# Reshaping a nanobody's interface with a DUF1579 protein

The target is a DUF1579 domain-containing protein from the Terrabacteria group: MAETIDEAREAAATTQAPTRNPGLKALEKLVGTWKVSGETKGQLVYEWMEGGFFLIARGDTEQGGKRTKHIEIIGYDHEAGAEPANVLTSRLYTDQGDTLSYTHEVDDKGVTSWFGAKGSPAAFRARWIDDDTLSGAWEWPGGGYTLTLSRIKPSGAR

The starting binder is a 125-residue nanobody: DVQLVESGGGLVNPGGSLRLSCAASGRISSDYLMGWFRQAPGKEREFVVAITWDGSTFDAVSLEGRFTISRDNAKNTVYLQINSLRPEDTAVYYCASINSKKMNLEAMRRYVDYWGQGTLVTVSS

Predicted complex (target, then binder):
């Protein structure tokens, strides 16, 4: 009896899960399947990785006749044994062998993403038009492109 | 037509520095980014850093700010300063002219209109 109680207490202590960064809550609106339209066309799918610490995006998009597939892992980096990062970042991997990094700020009004570090001259700014529509643009000196994400719903839904 | 010629590669010790140059043989319009890519043995060519016509820069975050791009428009030349060199920086470094009006950041390598021939950087160790 006493041994089993101590074992249960020890097991409970060793199974206590780490706390998710509260900033991840803002990513919940992105979860789902999205049609991409504008100068970039295609589809994006966002889903939580098991555990809820990282959002996975899978993209299949085309721009200027060039199709790219990618996986992006979005979250707060946490090196083992270190303090978790307090900056939302992502790493993106393409079917062309490219690896890219981004920094994000996401809230209930929209998304800001920088290519590389915050303050990069290449930045994406988008706003929620409604719960099912996110619209914005990438911009940098000399160029940019617009895009809109529209949530794909089951047949017959609004 | 534009030709890009890199120079300044070589063998260096860990912790050292190098400055690479990229001279362009023709006018580079403001519609182009200038940038540096690198290709380590057995890997795909990867983005390092770019500079816009107005001098703004952006780089790959994983390089920890050790790579600094600059340009001298009067000399039609772009530079890459590499500091605190590590063995993993060993690669062929390529100068590139990227069409900024048509570019997609997820596929930047595929929007390069002009590549240099490359210059080898070897970090001993």
């Amino acid at each position: 009896m006493a041994e089993t109680i101590d074992e249960a207490r020890e097991a409970a202590a060793t199974t206590q899960a780490p706390t998710r960064n509260p900033g991840l809550k803002a990513l919940e609106k992105l979860v789902g399947t999205w049609k991409v339209s504008g100068e970039t066309k295609g589809q994006l799918v966002y889903e939580w990785m098991e555990g809820g610490f990282f959002l996975i995006a899978r993209g299949d998009t085309e721009q200027g006749g060039k199709r790219t597939k990618h996986i992006e892992i979005i979250g707060y980096d946490h090196e083992a044994g270190a303090e978790p990062a307090n900056v939302l970042t992502s790493r993106l991997y393409t079917d062309q062998g490219d690896t890219l990094s981004y920094t994000h700020e996401v809230d209930d009004k929209g998304v800001t993403s920088w290519f590389g570090a915050k303050g990069s001259p290449a930045a994406f700014r988008a706003r929620w038009i409604d719960d099912d529509t996110l619209s914005g643009a990438w911009e940098w000196p000399g160029g940019g492109y617009t895009l809109t994400l529209s949530r794909i719903k089951p047949s017959g839904a609004r | 037509d534009v030709q890009l010629v890199e120079s300044g590669g070589g063998l260096v010790n860990p912790g050292g520095s190098l400055r690479l140059s990229c001279a362009a043989s023709g006018r580079i319009s403001s519609d182009y980014l200038m940038g540096w890519f690198r290709q380590a043995p057995g890997k795909e060519r990867e983005f390092v850093v770019a500079i816009t016509w107005d001098g703004s820069t952006f780089d790959a975050v994983s390089l920890e700010g050790r790579f600094t791009i600059s340009r001298d428009n009067a000399k039609n030349t772009v530079y890459l300063q590499i500091n605190s060199l590590r063995p993993e920086d060993t690669a062929v470094y390529y100068c590139a002219s990227i069409n900024s009006k048509k570019m997609n950041l997820e596929a930047m390598r595929r929007y390069v209109d002009y590549w240099g021939q490359g210059t080898l950087v070897t970090v001993s160790s």

The site lies across several target strands and their adjoining loops. Target F115, A122, W138 and W140 form a largely aromatic patch, flanked by P121 and P141, while Q63, K66, Q96 and D98 offer polar groups. The nanobody engages this surface mainly through CDR3, with help from CDR2 and framework residues F47 and V61. Numbering is sequential along each chain, rather than by an antibody scheme.

Every structure and binding effect described here is computed, not measured. Each variant is built on, and compared with, the best design so far, called the working design. Substitutions are always in the binder.

## CDR3 and CDR2 across the target's strands

N104S/R109Q is predicted to bind more weakly than the starting design. Binder N104 hydrogen-bonds to target Q63 and lies against Q63 and Y145, whereas the shorter serine keeps only the packing with Q63. Binder R109 forms a salt bridge with target D98 and a hydrogen bond to the Q96 backbone, but neutral glutamine merely grazes D98. Either loss could account for the decline, and the starting design stays.

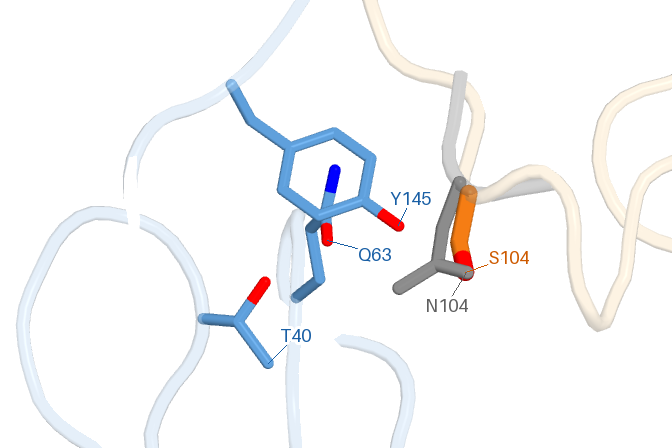
N104S is shown near target T40, Q63 and Y145, with the old side chain gray, the new one orange and target residues blue. These views use one predicted model apiece and draw its polar contacts as dashes; the description keeps to bonds found in a majority of the models.

D59E/M103E comes out far behind in the prediction. Binder D59 only brushes target G116, while M103 rests on target W140 and hydrogen-bonds through its backbone to Q63. The variant cannot be placed reliably, so its new contacts are unknown. A carboxylate is probably a poor partner for the tryptophan ring, although D59E may contribute too.

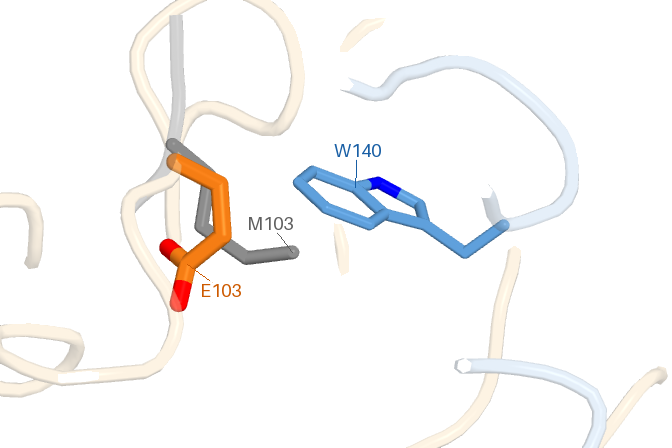
M103E is shown beside target W140.

With F58Y/M103F, predicted affinity falls sharply, and the binding geometry is again uncertain. Binder F58 nestles against target F115, P121 and A122, where an added hydroxyl might lack room or a partner. At binder position 103, a rigid ring may fit against target W140 less readily than flexible methionine. The two effects cannot be separated.

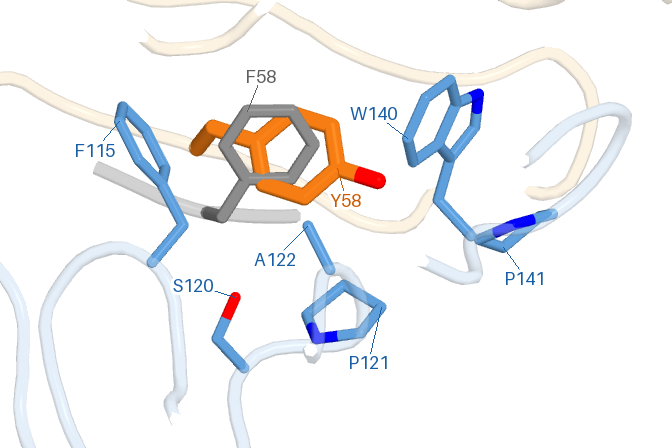
F58Y is shown among target F115, P121, A122, W140 and P141.

F58Y/S100I is predicted to destabilize the complex greatly, leaving no dependable pose. Binder S100 hydrogen-bonds to target W140 through its backbone and to the G142 backbone through its side chain. Isoleucine removes the hydroxyl and adds branched bulk. Both variants carrying F58Y fare badly, but each has a second substitution, so tyrosine is only a suspect.

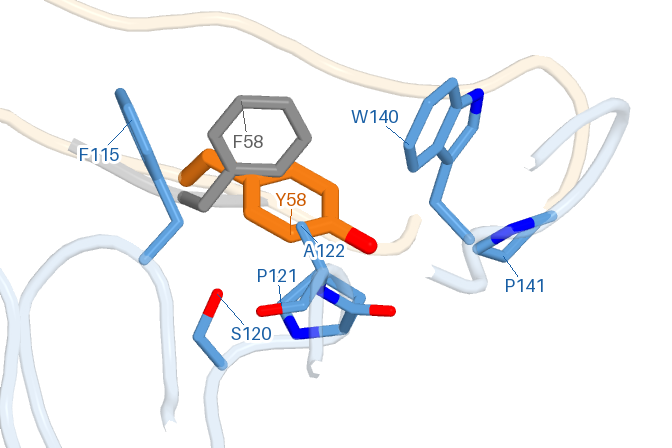
F58Y is shown near target F115, P121, A122 and W140, with the variant laid onto the earlier design's pose.

## The surface around target L92 and the loop at P141

E106I/A107G is predicted to bind more tightly. Binder E106 hydrogen-bonds to target H70 and touches L92. Isoleucine gives up that bond and settles against target T68, L92 and L100, a leucine-rich surface that plausibly prefers hydrocarbon to a charge. Binder position 107 stays marginal, with alanine skimming target T68 and glycine skimming D98, though glycine could let the loop adjust. Binder N104 also gains a hydrogen bond to target Y145. The pair shares the credit and enters the working design.

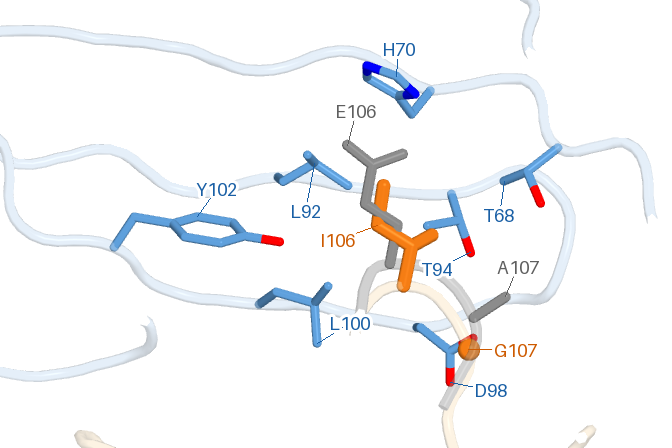
E106I/A107G is shown with target T68, H70, L92, D98, L100 and Y102.

S100L alone lowers predicted affinity steeply, and the modelled placement becomes unreliable. Leucine cannot reproduce the binder serine's side-chain hydrogen bond to the target G142 backbone, and it needs more space beside the W140–G142 turn. This single change suggests that S100I could have been enough to harm the earlier variant.

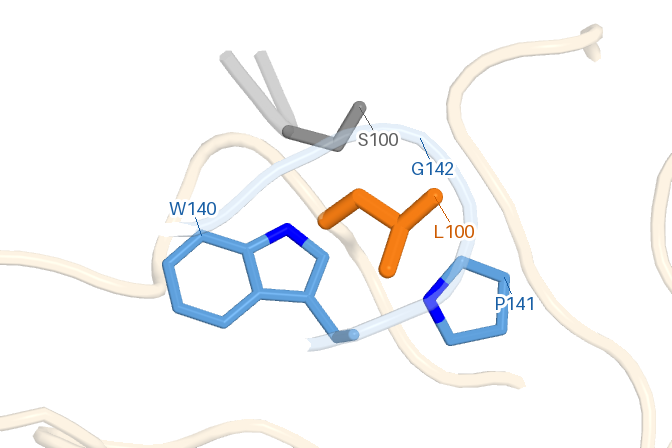
S100L is shown next to target W140, P141 and G142.

S56M/D59V falls far behind the working design in the prediction, with no trustworthy arrangement of the two chains. Binder S56 touches target P121, and D59 now makes only glancing contact with F115. These modest contacts do not explain so large a drop. Both variants that replace D59 fare badly, so it may help shape CDR2, but neither isolates it.

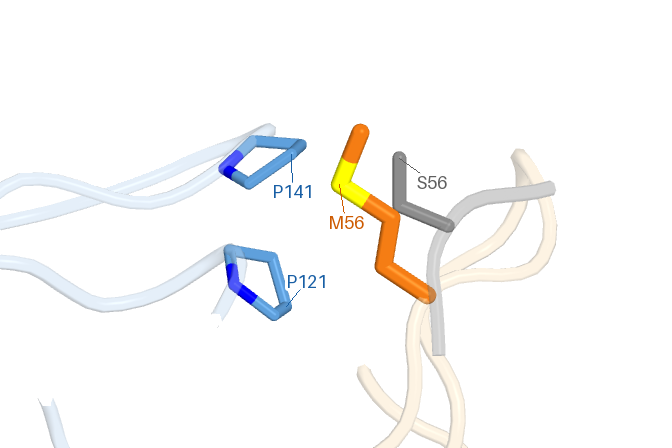
S56M is shown near target P121 and P141.

## The aromatic patch and its polar surroundings

L105W/R109K is predicted to stabilize the complex. Binder L105 sits among target F115, A122, W138 and W140. Tryptophan retains these neighbors, and its backbone hydrogen-bonds to target Y102 and Y145. Its broad ring may fill the patch more completely. Binder K109 preserves arginine's salt bridge with target D98 and hydrogen bond to the Q96 backbone.

Elsewhere, binder S100 now bonds to target W140 through its side chain instead of its backbone, binder N104 loses its bond to target Y145, and binder I106 loses contact with target L100. The new contacts point toward tryptophan as the source of the gain, but it is not tested alone. Both substitutions are carried forward.

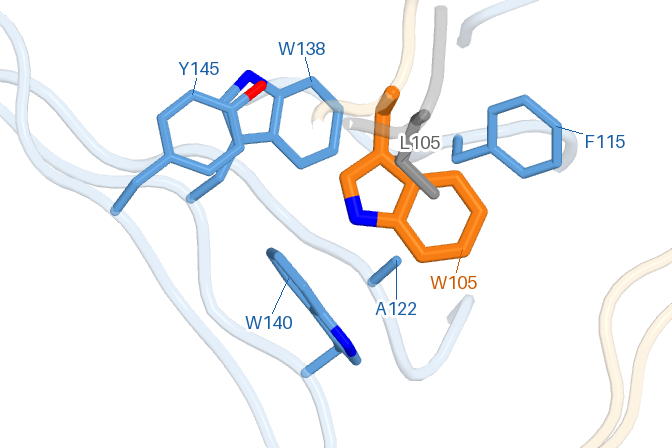
L105W is shown among target F115, A122, W138, W140 and Y145.

For S100R/N104Y, predicted binding is much weaker and the pose is left in doubt. Binder S100 hydrogen-bonds to target W140 and the G142 backbone, while N104 bonds to target Q63 and fits against Q63 and Y145. Both replacements are considerably larger and may crowd these close polar contacts.

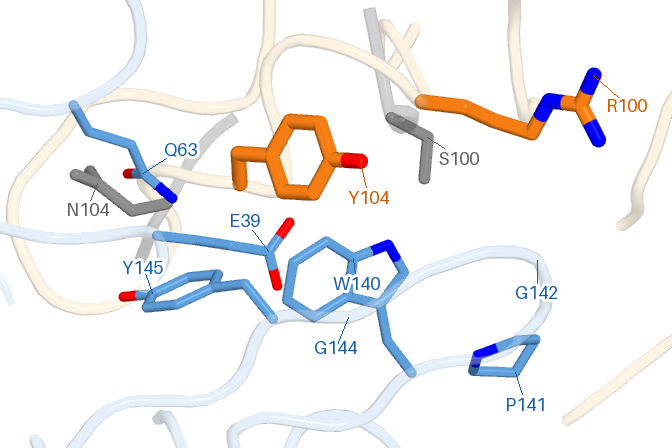
S100R/N104Y is shown with target Q63, W140, P141, G142 and Y145.

R110K comes out behind in the prediction. Like arginine, the binder's lysine lies along target K66 and Q96 and hydrogen-bonds to the R67 backbone, and it even adds a salt bridge with D95. Meanwhile, binder S100 trades its hydrogen bond to target W140 for simple packing. The local contacts do not explain the decline, a reminder that an extra salt bridge need not improve a design. Arginine stays.

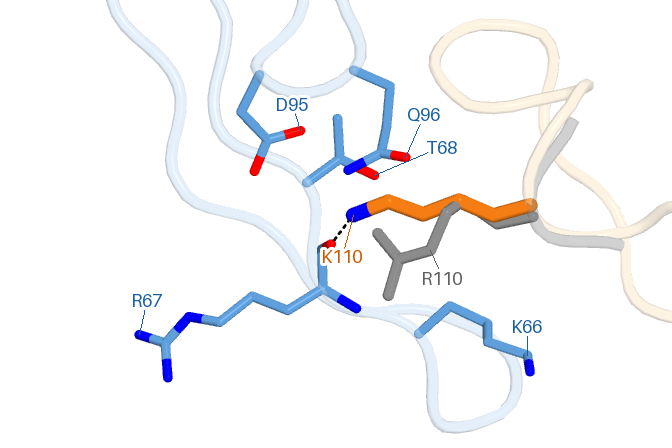
R110K is shown near target K66, R67, T68, D95 and Q96.

S56W/W105D is predicted to bind far more weakly, and no convincing pose emerges. Aspartate replaces the binder ring that contacts target F115, A122, W138 and W140 with a small, charged group, which is probably costly in such nonpolar surroundings. That likely penalty obscures whatever tryptophan at binder position 56 does beside target P121.

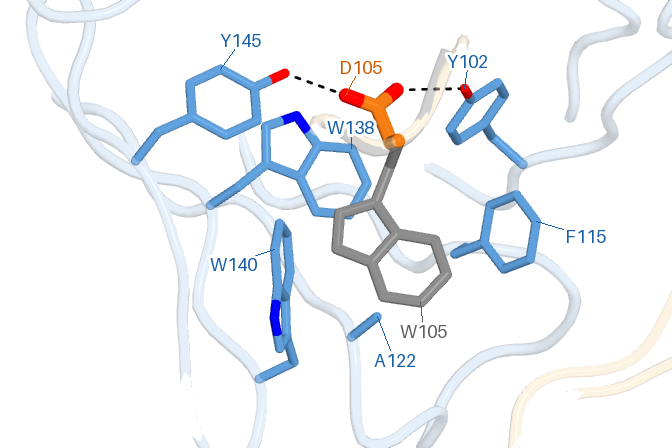
W105D is shown with target Y102, F115, A122, W138, W140 and Y145.

With W105Y alone, predicted affinity also drops a long way, and the binder's position is uncertain. Being aromatic is evidently not enough. Both leucine and tryptophan at binder position 105 give a modelled fit against target F115, W138 and W140, so tyrosine's shape or its polar hydroxyl is a likelier problem than its smaller size.

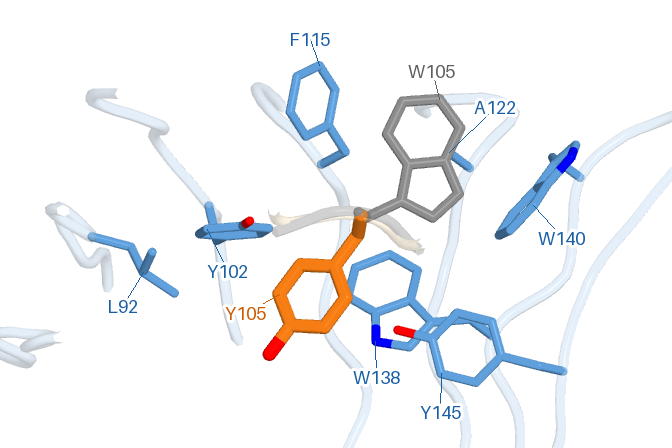
W105Y is shown with target L92, Y102, F115, W138, W140 and Y145.

## The flanks of the patch, from target Q63 to P141

K102T raises predicted affinity. Both lysine and threonine at this binder position make only faint contact with target Q63, and the differences appear elsewhere. Binder N104 regains its hydrogen bond to target Y145, and binder I106 now meets target H70 and Y102. However, binder S100 loses its bonds to target W140 and G142, and K109 loses its salt bridge with target D98. The effect seems indirect, perhaps a resettling of CDR3, and the contacts give no clear cause. T102 joins the working design.

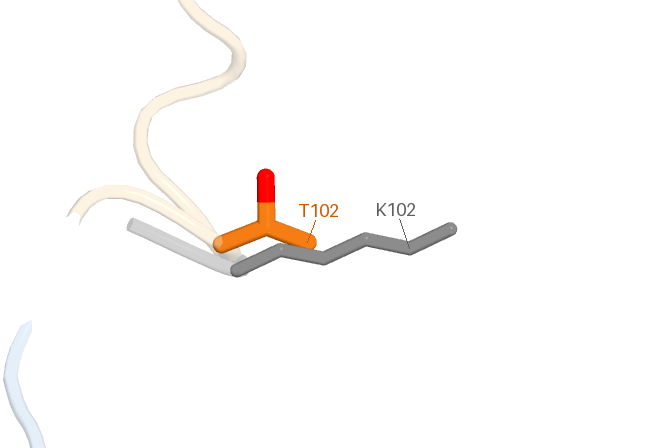
K102T is shown with no target residue close enough to be drawn.

S100H/M108E is predicted to destabilize the complex severely, and its geometry cannot be trusted. Binder S100 now only skirts target W140, G142 and G143, yet histidine may still be too large for that turn. Binder M108 lies against target D98, L100 and F115, so glutamate would put a negative charge beside both an aspartate and nonpolar side chains. Either substitution could be responsible.

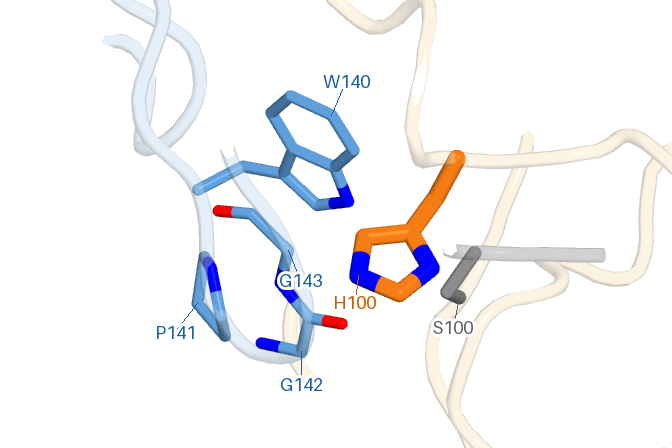
S100H is shown near target W140, P141, G142 and G143, with the variant laid onto the earlier design's pose.

S56Y/N104S comes out ahead in the prediction. Binder S56 contacts only target P121, whereas tyrosine reaches both P121 and P141, and aromatic rings often pair well with proline. Binder S104 loses asparagine's hydrogen bond to target Q63 and its packing with Y145, but still touches Q63 and bonds to Y145. Binder M108 exchanges packing with target D98 for a backbone hydrogen bond to it.

N104S also appeared in a variant that came out behind, with a different partner substitution and background. Serine is therefore at least tolerable here, although its own contribution is unknown. Both substitutions are kept.

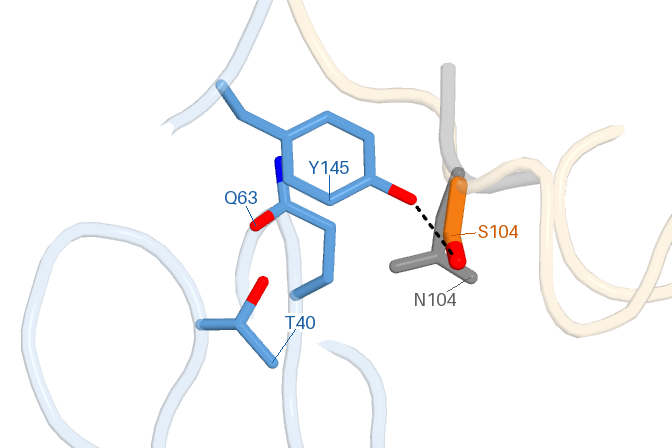
N104S is shown near target T40, Q63 and Y145.

M103Y/M108L brings a large fall in predicted affinity, without a reliable pose. Binder M103 leans on target W140 and M108 on target L100 and F115, while their backbones bond to target Q63 and D98, respectively. The replacements keep much of the nonpolar character, so methionine's slender, flexible shape may be what matters at one or both positions.

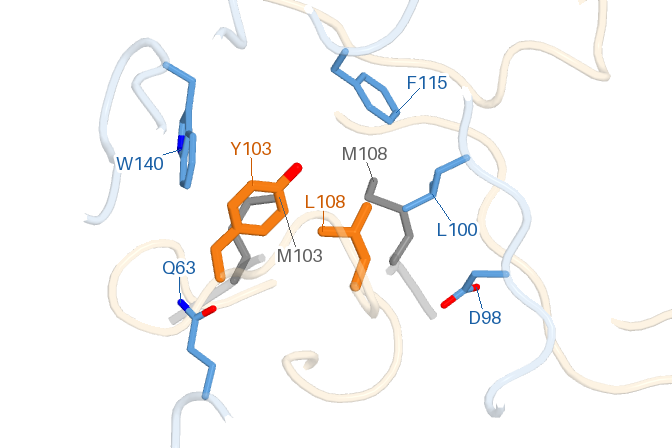
M103Y/M108L is shown with target Q63, D98, L100, F115 and W140.

D113Y is predicted to bind much more weakly, and the complex is no longer modelled with confidence. Binder D113 has only a fleeting contact with target K66, too little to explain the result. Its charge may complement that lysine at a distance, or it may support the base of CDR3.

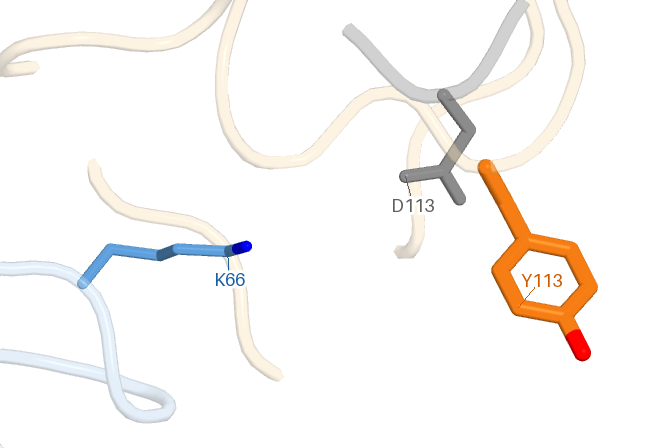
D113Y is shown beside target K66.

## What this target favors in a binder

The best design overall carries S56Y/K102T/N104S/L105W/E106I/A107G/R109K. It has a confidently modelled interface and is predicted to bind far more tightly than the starting nanobody.

Its sequence is: DVQLVESGGGLVNPGGSLRLSCAASGRISSDYLMGWFRQAPGKEREFVVAITWDGYTFDAVSLEGRFTISRDNAKNTVYLQINSLRPEDTAVYYCASINSKTMSWIGMKRYVDYWGQGTLVTVSS

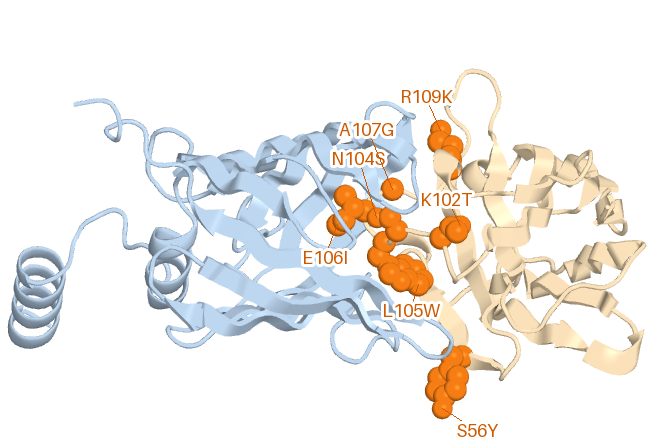
The whole final complex is shown with the target pale blue, the binder pale orange and the side chains that differ from the start as orange spheres.

The predictions favor a nonpolar center, with binder W105 among target F115, A122, W138 and W140, surrounded by binder F47, F58 and the flexible M103 and M108. Beside it, they favor designs with isoleucine at binder position 106, against target H70, L92 and Y102, and tyrosine at binder position 56, against target P121 and P141. W105, I106 and Y56 each arrived with another substitution, so their separate contributions remain inferred.

Around this center, the predictions favor compact polar side chains. Binder S100 again bonds to the target G142 backbone in the final model, S104 bonds to target Y145, and T102 seems to help indirectly. Binder K109, R110 and Y111 line the polar edge, largely through hydrogen bonds to the target backbone at Q63, K66, R67 and Q96. A positive residue at binder position 109 suits the neighborhood of target D98, and arginine is preferred to lysine at 110.

The predictions argue against a larger residue at binder position 100, tyrosine at 105 and tyrosine at 113. Less directly, they discourage acidic residues at binder positions 103, 105 and 108, rings at 103, and changes to F58 or D59, all tried only in pairs.